The target was the large ribosomal subunit protein uL6 from Methanosarcina barkeri, or possibly one domain of it. Its site combined strands bearing nonpolar and aromatic side chains with adjoining loops, one of them rich in charged residues.

Target sequence: MVKEIARKIEIPEGISVSFSQDDVFTATGPLGTVERKLWYPGIKIYVRDGEVEVDAESSRKEQKAMVGTFTSHIKNLMKGVNEGFECKMTILYAHFPMQVKVDGKTLIIGNFLGEKKPRIAKILGETKVKVSGNEVTVSGINKEDVGQTAANIEQKTKIKRFDPRIFQDGIYIVQKP

Starting binder, a 76-residue minibinder: GSYEERRMIRYVKRQEEFWEQLKGKINAKTALGRRFLRSLRYLLRELEELYREGKVSREVYEKLRRQLEEIIRELQ

This is the structural model for those sequences.
Amino acid sequence: MVKEIARKIEIPEGISVSFSQDDVFTATGPLGTVERKLWYPGIKIYVRDGEVEVDAESSRKEQKAMVGTFTSHIKNLMKGVNEGFECKMTILYAHFPMQVKVDGKTLIIGNFLGEKKPRIAKILGETKVKVSGNEVTVSGINKEDVGQTAANIEQKTKIKRFDPRIFQDGIYIVQKP
Amino acid sequence: GSYEERRMIRYVKRQEEFWEQLKGKINAKTALGRRFLRSLRYLLRELEELYREGKVSREVYEKLRRQLEEIIRELQ
């Protein structure tokens, strides 16, 4: 066997992990607990003392790619509960000052291009959104929820009736998680 | 001035307002910075075309061109 299939991930101090019989990977750290189902045919995950191992039963292209994908997911779960993820966005307007506030699990975007009806973006999972001046900060322990929440916000200010090269009002990602 | 000239003045002013909000947050290597750079270059092309067509005075052309080029320089 000359192929390098298995990937090993060191478990940081202060983080505990487990992998259940029903393929749910759980990471717990200072910021909380996050879970993700990680199953793919021919991929095995082993939780050992001090490390997680992701291995494939074959060297097929799909399985090798999935080993990499699961390794990244596991690293993100551990990083999330250890230090969290943050996405920075900026509010951009020229004439109509945008009025942006958090209301429960939604971001309310008012006066967008002078519109009377507000635009509403969903905030996913345990993700937090903070509005300070023209800065919007999207943070949480789940990288996918943070990223998708930021995407929801950006999507809700997509300009369709005007030339977007001229009218660039919106809320935009300036720093990815 | 002409309708096209007044429109270009408004459009360039919008880009200046956007740049004032974006300074220090983006550069030409970010996704938003690249999008903004494309918008600025589009406006330079439109300004050049209008000037060739005689729809923008030499004075306004030179002023707007300098304003757009300065933003492009700062962005990069």
């Amino acid at each position: 066997m000359v192929k390098e299939i298995a990937r090993k991930i060191e478990i940081p101090e202060g983080i505990s992990v487990s992998f259940s019989q029903d393929d749910v990977f759980t990471a717990t750290g200072p910021l909380g607990t996050v879970e993700r189902k990680l199953w793919y045919p021919g991929i095995k995950i082993y939780v050992r003392d001090g490390e997680v191992e992701v291995d494939a039963e074959s060297s097929r292209k799909e399985q090798k790619a999935m080993v990499g994908t699961f390794t990244s997911h596991i690293k993100n779960l551990m990083k999330g509960v250890n230090e969290g993820f943050e996405c920075k966005m900026t509010i951009l307007y020229a004439h109509f000052p945008m009025q942006v506030k958090v209301d429960g699990k939604t971001l309310i975007i008012g006066n967008f291009l002078g519109e009377k009806k507000p635009r509403i973006a969903k905030i996913l999972g345990e993700t937090k959104v903070k509005v300070s001046g023209n800065e919007v900060t999207v943070s949480g322990i789940n990288k996918e929820d943070v990223g998708q929440t930021a995407a929801n916000i950006e999507q809700k200010t997509k300009i369709k009736r005007f030339d977007p090269r001229i009218f660039q009002d919106g809320i935009y990602i300036v720093q990815k998680p | 001035g002409s309708y096209e000239e007044r429109r270009m003045i408004r459009y360039v002013k919008r880009q200046e307002e956007f740049w004032e909000q974006l300074k220090g947050k983006i550069n030409a290597k970010t996704a938003l910075g690249r999008r903004f750079l494309r918008s600025l270059r589009y406006l330079l092309r439109e300004l050049e075309e209008l000037y060739r067509e005689g729809k923008v005075s030499r004075e306004v052309y030179e002023k707007l061109r300098r304003q757009l080029e300065e933003i492009i320089r700062e962005l990069q």

The binder's first helix lay against the target's Leu92 to Ala94 and the loop stretch from Ile166 to Asp169, while its second helix met the target's Arg165, Ile166 and Tyr172. All structures and binding effects described here were computed, and none was measured. Each step altered the best design so far, and its substitutions were carried forward only where stated.

## Step 1: Tyr11 and Leu32

The binder's Tyr11, resting on the target's Ile166, went to Met, and Leu32, resting on the target's Tyr172, went to Ala. In terms of predicted binding, the pair was neither a gain nor a loss. Both new residues kept the same partners, suggesting that smaller nonpolar groups could serve here.

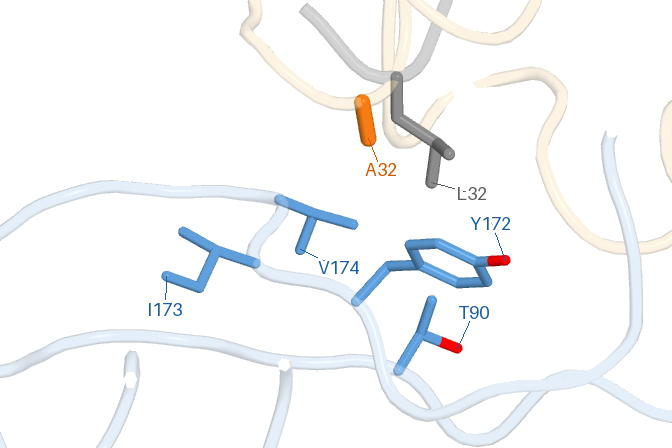
Leu32 to Ala near the target's Tyr172 and Val174, with the old side chain gray, the new one orange and target residues blue. In every panel, a dashed line is a polar contact in that particular model; the text goes by what most predictions agree on, which may be fewer bonds.

## Step 2: Lys25 and Leu32

Lys25, a binder loop residue hydrogen-bonded to the target's Thr90, became Arg, while Leu32, against the target's Tyr172, became Asp. With these included, the binder was predicted to fall far short of the best design so far. It could not be placed reliably on the target. A carboxylate, costly to strip of water, probably suited the aromatic neighbor poorly, though Arg25 may have contributed.

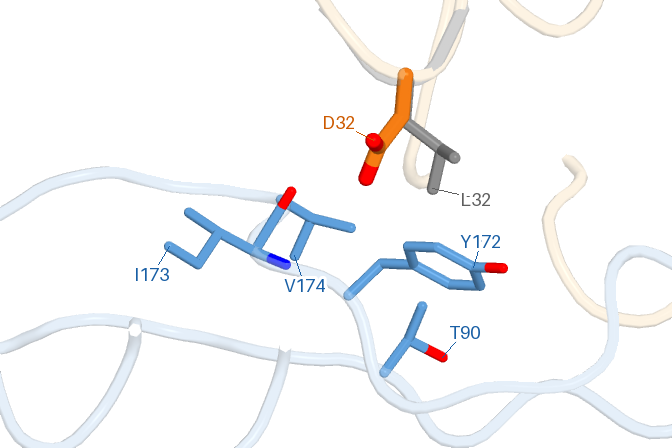
Leu32 to Asp, laid onto the earlier design's pose, near the target's Thr90 and Tyr172.

## Step 3: Tyr42

The substitution was Tyr42 to Val, where the binder's second helix leaned on the target's Arg165 and Ile166. According to the prediction, it made the binder better at holding the target, and it was kept. Valine touched the same residues. Elsewhere, the binder's Phe18, Leu32 and Arg35 gained contact with the target's Phe167, while Arg14 lost it and Gln15 gave up its original hydrogen bonds. The benefit may have come from this repacking around Phe167.

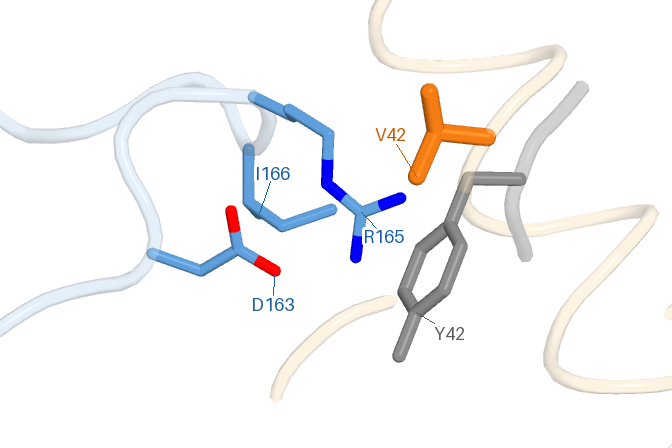
Tyr42 to Val beside the target's Asp163, Arg165 and Ile166.

## Step 4: Lys25, Leu32 and Phe36

This step changed Lys25 to Glu, Leu32 to Arg and Phe36 to Leu. The lysine had bonded to the target's Thr90, the leucine had covered its Phe167 and Tyr172, and the phenylalanine had met its Phe167. For predicted binding, this was a large step backward. No dependable arrangement of the complex emerged. Adding charge and removing a ring beside the target's aromatic residues plausibly hurt, but the effects could not be separated.

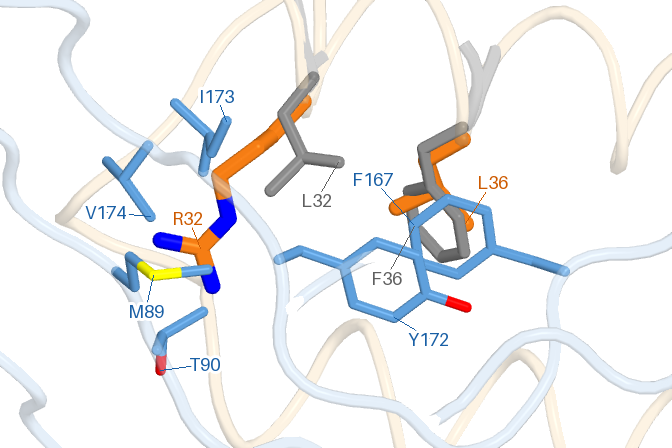
Leu32 to Arg and Phe36 to Leu, laid onto the earlier design's pose, near the target's Phe167 and Tyr172.

## Step 5: Phe18, Arg35 and Ser39

Phe18, nestled between the target's Leu92 to Ala94 and Phe167 to Asp169, became Trp. Arg35, on the target's Phe167 and Tyr172, became Val, and Ser39, bonded to the backbone of its Arg165 and Phe167, became Thr. Carrying these, the binder was expected to do far worse than the best design so far. Its position on the target was uncertain. Tryptophan may have been too bulky for so enclosed a spot, although it was never tried alone.

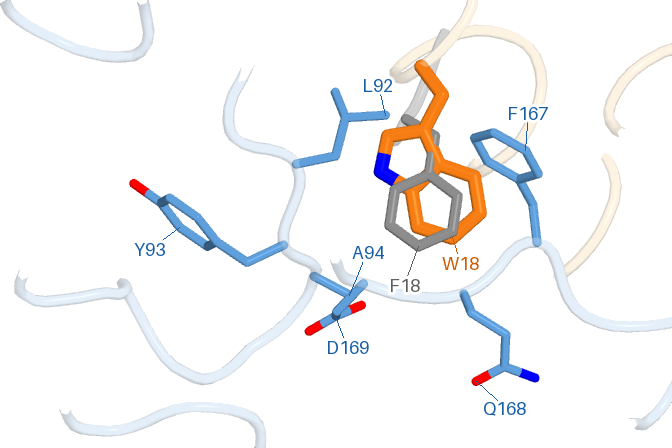
Phe18 to Trp among the target's Leu92, Tyr93, Ala94 and Phe167.

## Step 6: Leu22, Leu32 and Glu46

Leu22 to Ala and Leu32 to Arg replaced side chains lying on the target's Leu92 and its Phe167 and Tyr172, respectively. Glu46 to His replaced one that paired with the target's Arg165 and sat near its Asp163. The prediction had the binder holding the target far less well. There was no trustworthy pose to inspect, but losing both leucines probably weakened the nonpolar center of the interface.

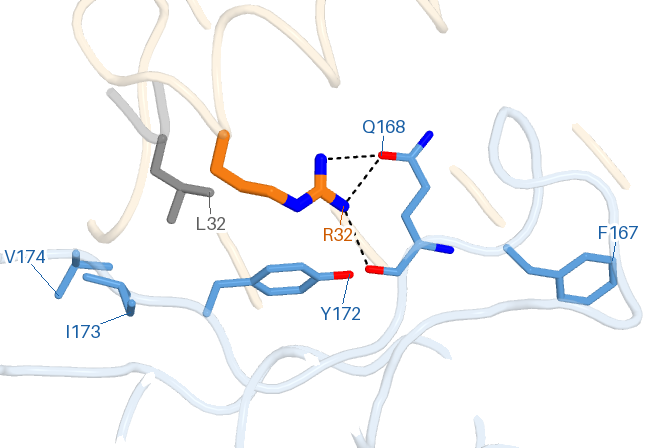
Leu32 to Arg near the target's Phe167, Tyr172 and Val174.

## Step 7: Gln15 and Leu22

Gln15, hydrogen-bonded to the backbone of the target's Phe167, went to Ala, and Leu22, on the target's Leu92, went to Ile. Predicted binding was worse than for the best design so far. Isoleucine still reached Leu92, but alanine made no lasting contact, and the binder's Arg35 came off Phe167. Position 15 may have needed a longer side chain, or position 22 may have disfavored branching near the backbone.

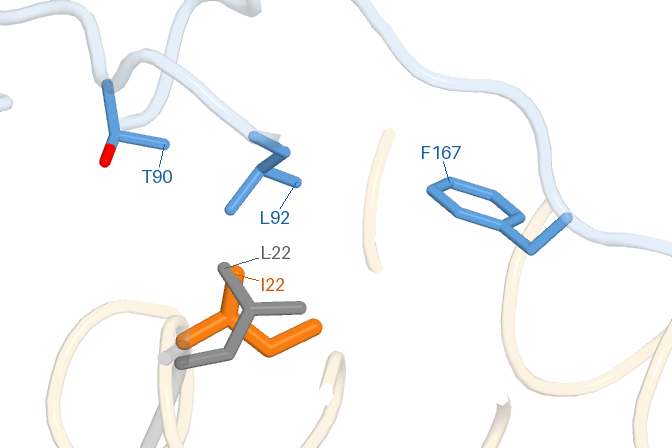
Leu22 to Ile beside the target's Thr90, Leu92 and Phe167.

## Step 8: Leu32

Leu32, which covered the target's Phe167 and Tyr172, was changed to Glu. With this substitution alone, the binder was predicted to underperform the best design so far by a wide margin. Glutamate left both rings, touched the target's Ile173 and came close to its Glu154. Lost nonpolar contact and repulsion between the acids were the likely causes, which would also fit the earlier result with Asp32.

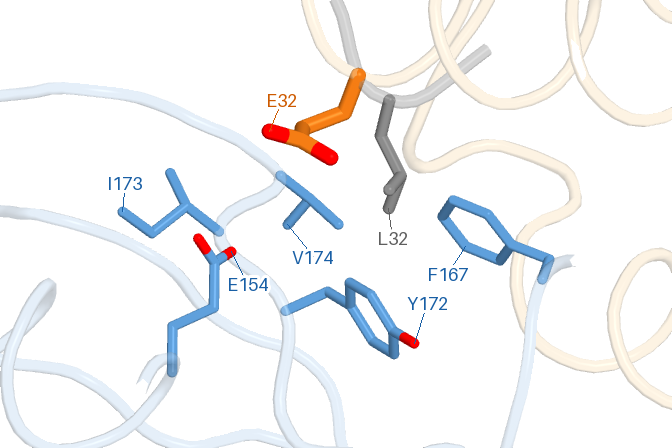
Leu32 to Glu near the target's Glu154, Phe167, Tyr172 and Ile173.

## Step 9: Gln21, Arg35 and Phe36

Gln21, which touched the target's Leu92 and bonded to its Tyr93 backbone, became Phe. Arg35, on the target's Phe167 and Tyr172, became Lys, and Phe36, also on Phe167, became Tyr. By the prediction, these left the binder worse at holding the target. Lys35 and Tyr36 kept their partners, and Phe21 met the target's Leu92 and Asn134. The bond to Tyr93 was gone, however, as was the one from the binder's Lys25 to Thr90, and the added packing apparently did not compensate.

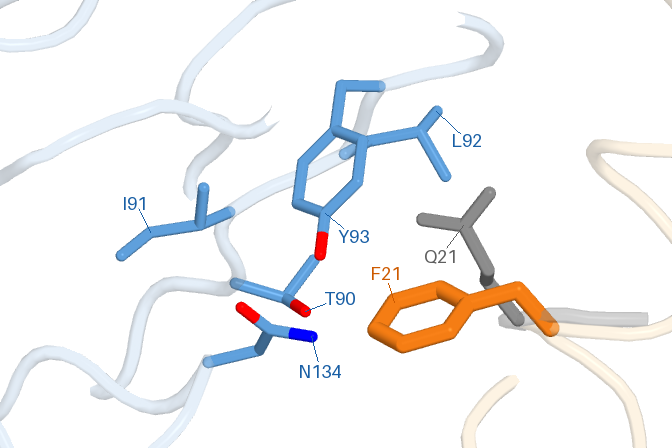
Gln21 to Phe near the target's Leu92, Tyr93 and Asn134.

## Step 10: Arg14, Phe36 and Leu43

The substitutions were Arg14 to Lys, Phe36 to His and Leu43 to Phe, at positions that had contacted the target's Gln168, Phe167 and Ile166, respectively. In terms of computed binding, they were a major setback. All kept those partners, and Lys14 added the target's Ala94 and a salt bridge to its Asp169, while the binder's Glu46 lost its bridge to Arg165. These contacts did not explain so large a drop.

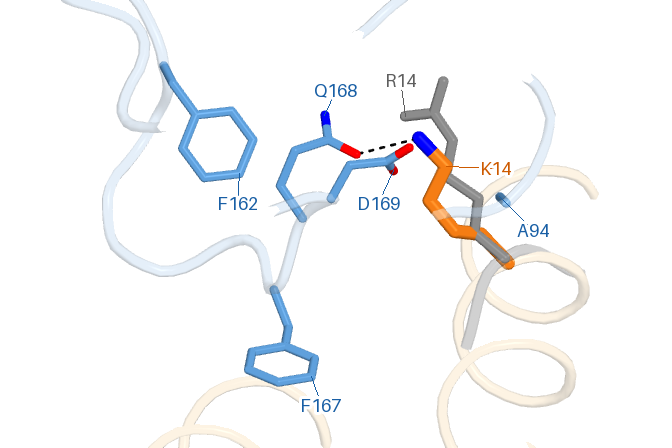
Arg14 to Lys near the target's Ala94, Gln168 and Asp169.

## Step 11: Leu32, Ser39 and Leu43

Leu32, on the target's Phe167 and Tyr172, went to Ile. Ser39, bonded to the target's backbone at Arg165 and Phe167, went to Ala, as did Leu43, on its Ile166. With this set, the binder was expected to trail the best design so far badly. Ile32 retained both rings, but Ala39 only grazed the target's loop and Ala43 had no stable contact. The alanines probably left that loop poorly supported.

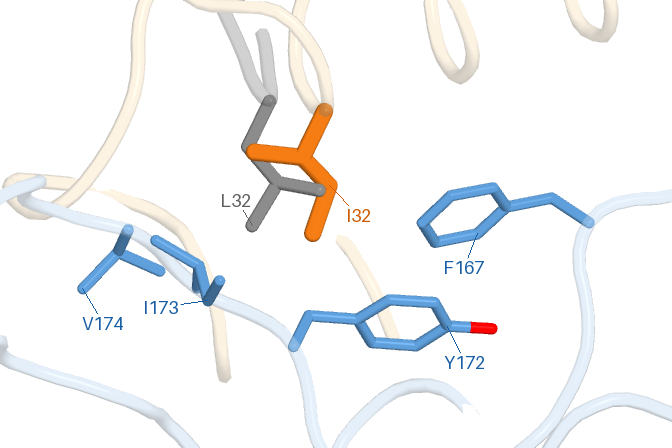
Leu32 to Ile against the target's Phe167 and Tyr172.

## Step 12: Gln15, Glu17 and Val42

Gln15, bonded to the target's Phe167 backbone, became Met. Glu17, just brushing the target's Ala94, became Phe, and so did Val42, on its Arg165 and Ile166. According to the prediction, the binder now held the target better, and all three were carried forward. Met15 lay against Phe167, Phe17 settled on Ala94, and Phe42 kept valine's partners. The added nonpolar contact seemingly outweighed losing the binder's Gln21 bond to Tyr93 and Glu46 bridge to Arg165, though no single substitution could be credited.

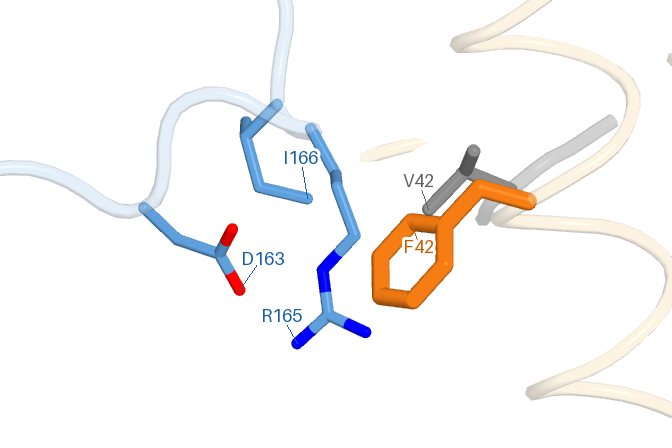
Val42 to Phe beside the target's Asp163, Arg165 and Ile166.

## Step 13: Ser39 and Phe42

Ser39, bonded to the backbone of the target's Arg165 and Phe167, went to Thr, and Phe42, on its Arg165 and Ile166, went to Val. Predicted binding improved on the best design so far, and both were kept. Thr39 traded the hydrogen bonds for packing on the same residues, while Val42 touched the target's Pro164 and Arg165. The binder's Tyr11 gained Arg165 and its Arg14 gained Ile166, as contacts with Gln168 fell away. Together, these compact branched residues may have seated the loop better. The result also suggested that Thr39 was not by itself the trouble in step 5.

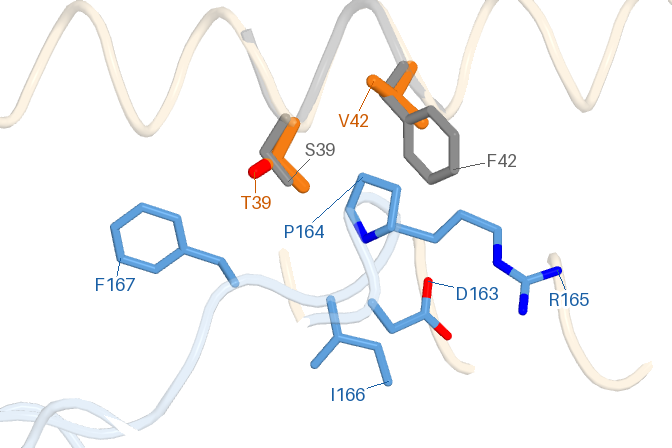
Ser39 to Thr and Phe42 to Val along the target's loop from Asp163 to Phe167.

## Step 14: Arg14 and Glu46

Arg14 became Gln and Glu46 became Lys. The arginine had touched the target's Ile166, bonded to its Phe167 backbone and paired with its Asp169, while the glutamate had paired with its Arg165. With both changes included, the binder was predicted to lag far behind the best design so far. Gln14 kept only the backbone bond, and Lys46 had no persistent partner. Lost salt bridges, and a positive charge introduced near Arg165, plausibly accounted for this.

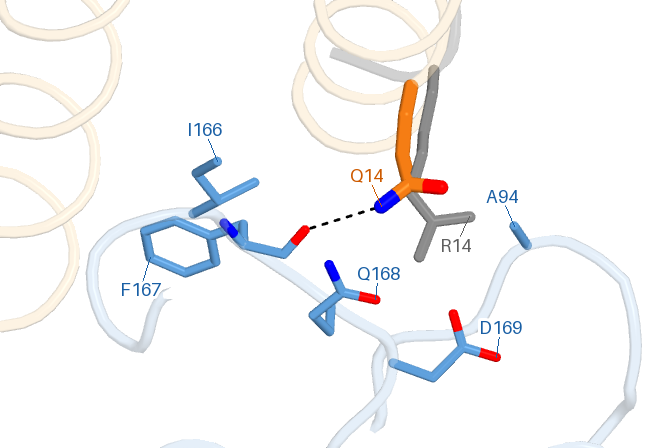
Arg14 to Gln near the target's Ile166, Phe167 and Asp169.

## Step 15: Phe18, Val42 and Leu43

Phe18, spanning the target's Leu92, Tyr93, Ala94 and Phe167, went to Ile. Val42, on the target's Pro164 and Arg165, went to Ala, and Leu43, on its Arg165, went to Ser. The computed hold on the target became far weaker. Ile18 lost Tyr93 and Ala94, Ala42 lost Pro164, and Ser43 scarcely reached Arg165. New hydrogen bonds to the target's backbone apparently could not replace the missing nonpolar bulk.

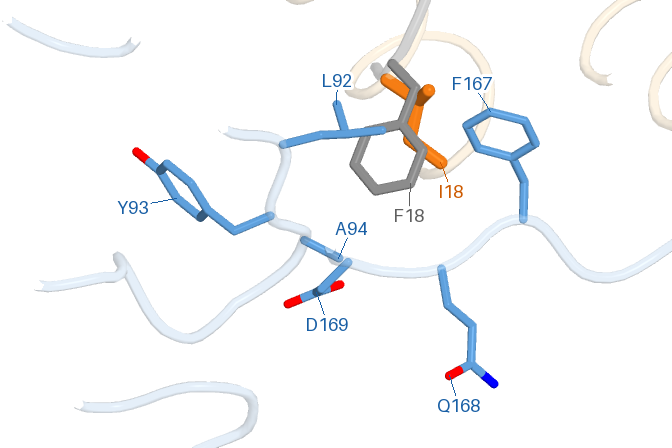
Phe18 to Ile among the target's Leu92, Tyr93, Ala94 and Phe167.

## Step 16: Leu22 and Leu32

Leu22, on the target's Leu92, became Phe, and Leu32, on its Phe167 and Tyr172, became Thr. In terms of predicted binding, the pair was level with the best design so far. Phe22 spread across the target's Thr90, Leu92, Phe167, Tyr172 and Val174, while Thr32 left Phe167, kept Tyr172 and bonded to the Ile173 backbone. The larger ring may have offset the smaller neighbor and the loss of the binder's Phe17 contact with Ala94 and Lys25 bond to Thr90.

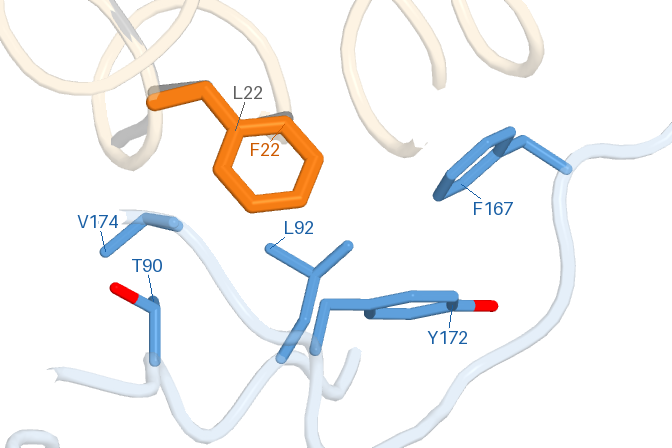
Leu22 to Phe near the target's Thr90, Leu92, Phe167, Tyr172 and Val174.

## Step 17: Glu46

Glu46, which lay against the target's Arg165 and formed a salt bridge with it, was changed to Gln. With this substitution, the binder was expected to track the best design so far closely. Glutamine kept the packing without the charge, so the bridge appeared to contribute little. The drop in step 14 therefore more likely arose from losing Arg14, adding Lys46, or both.

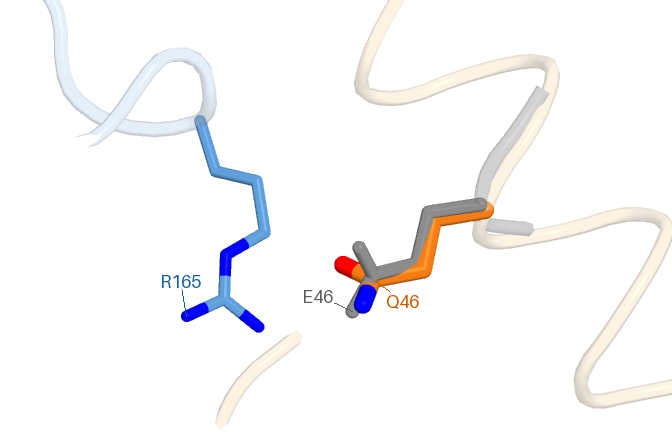
Glu46 to Gln beside the target's Arg165.

## The resulting design and the target's preferences

The best design overall came from step 13 and differed from the start by Gln15 to Met, Glu17 to Phe, Ser39 to Thr and Tyr42 to Val. Its interface was modelled with confidence, and its predicted binding was far better than the starting binder's.

Final sequence: GSYEERRMIRYVKRMEFFWEQLKGKINAKTALGRRFLRTLRVLLRELEELYREGKVSREVYEKLRRQLEEIIRELQ

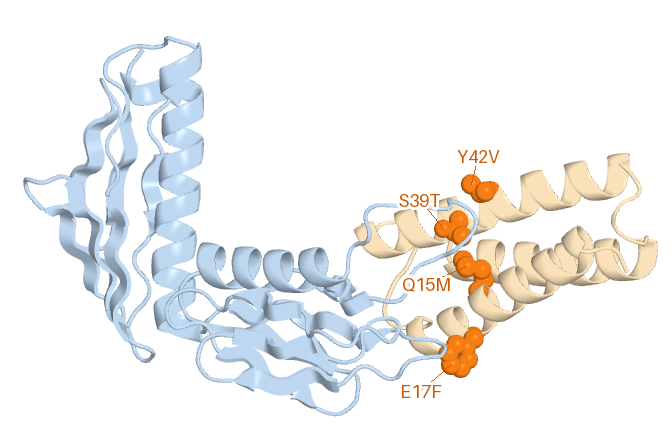
The whole final complex, with the target pale blue, the binder pale orange and side chains that differ from the start as orange spheres.

The predictions favored a largely nonpolar face centered on the target's Phe167, enclosed by the binder's Met15, Phe18, Leu32, Phe36 and Thr39. Phenylalanine was preferred at 18 and 36, although alternatives were tried only alongside other substitutions. The binder's Phe17 covered the target's Ala94, and Leu22 covered its Leu92. Position 32 appeared to need an uncharged side chain against the target's Tyr172, with Ala and Thr each tolerated in combination with another change.

Along the target's Pro164 and Arg165, the predictions favored compact Thr39 and Val42, backed by Leu43 and either Glu or Gln at 46. They also favored keeping the binder's Arg14 by the target's Asp169 and Lys25 by its Thr90. The clearest thing to avoid was an acid at position 32. On less direct evidence, the predictions also disfavored Arg at 32, Lys at 46, and very small side chains at 15, 22, 42 and 43.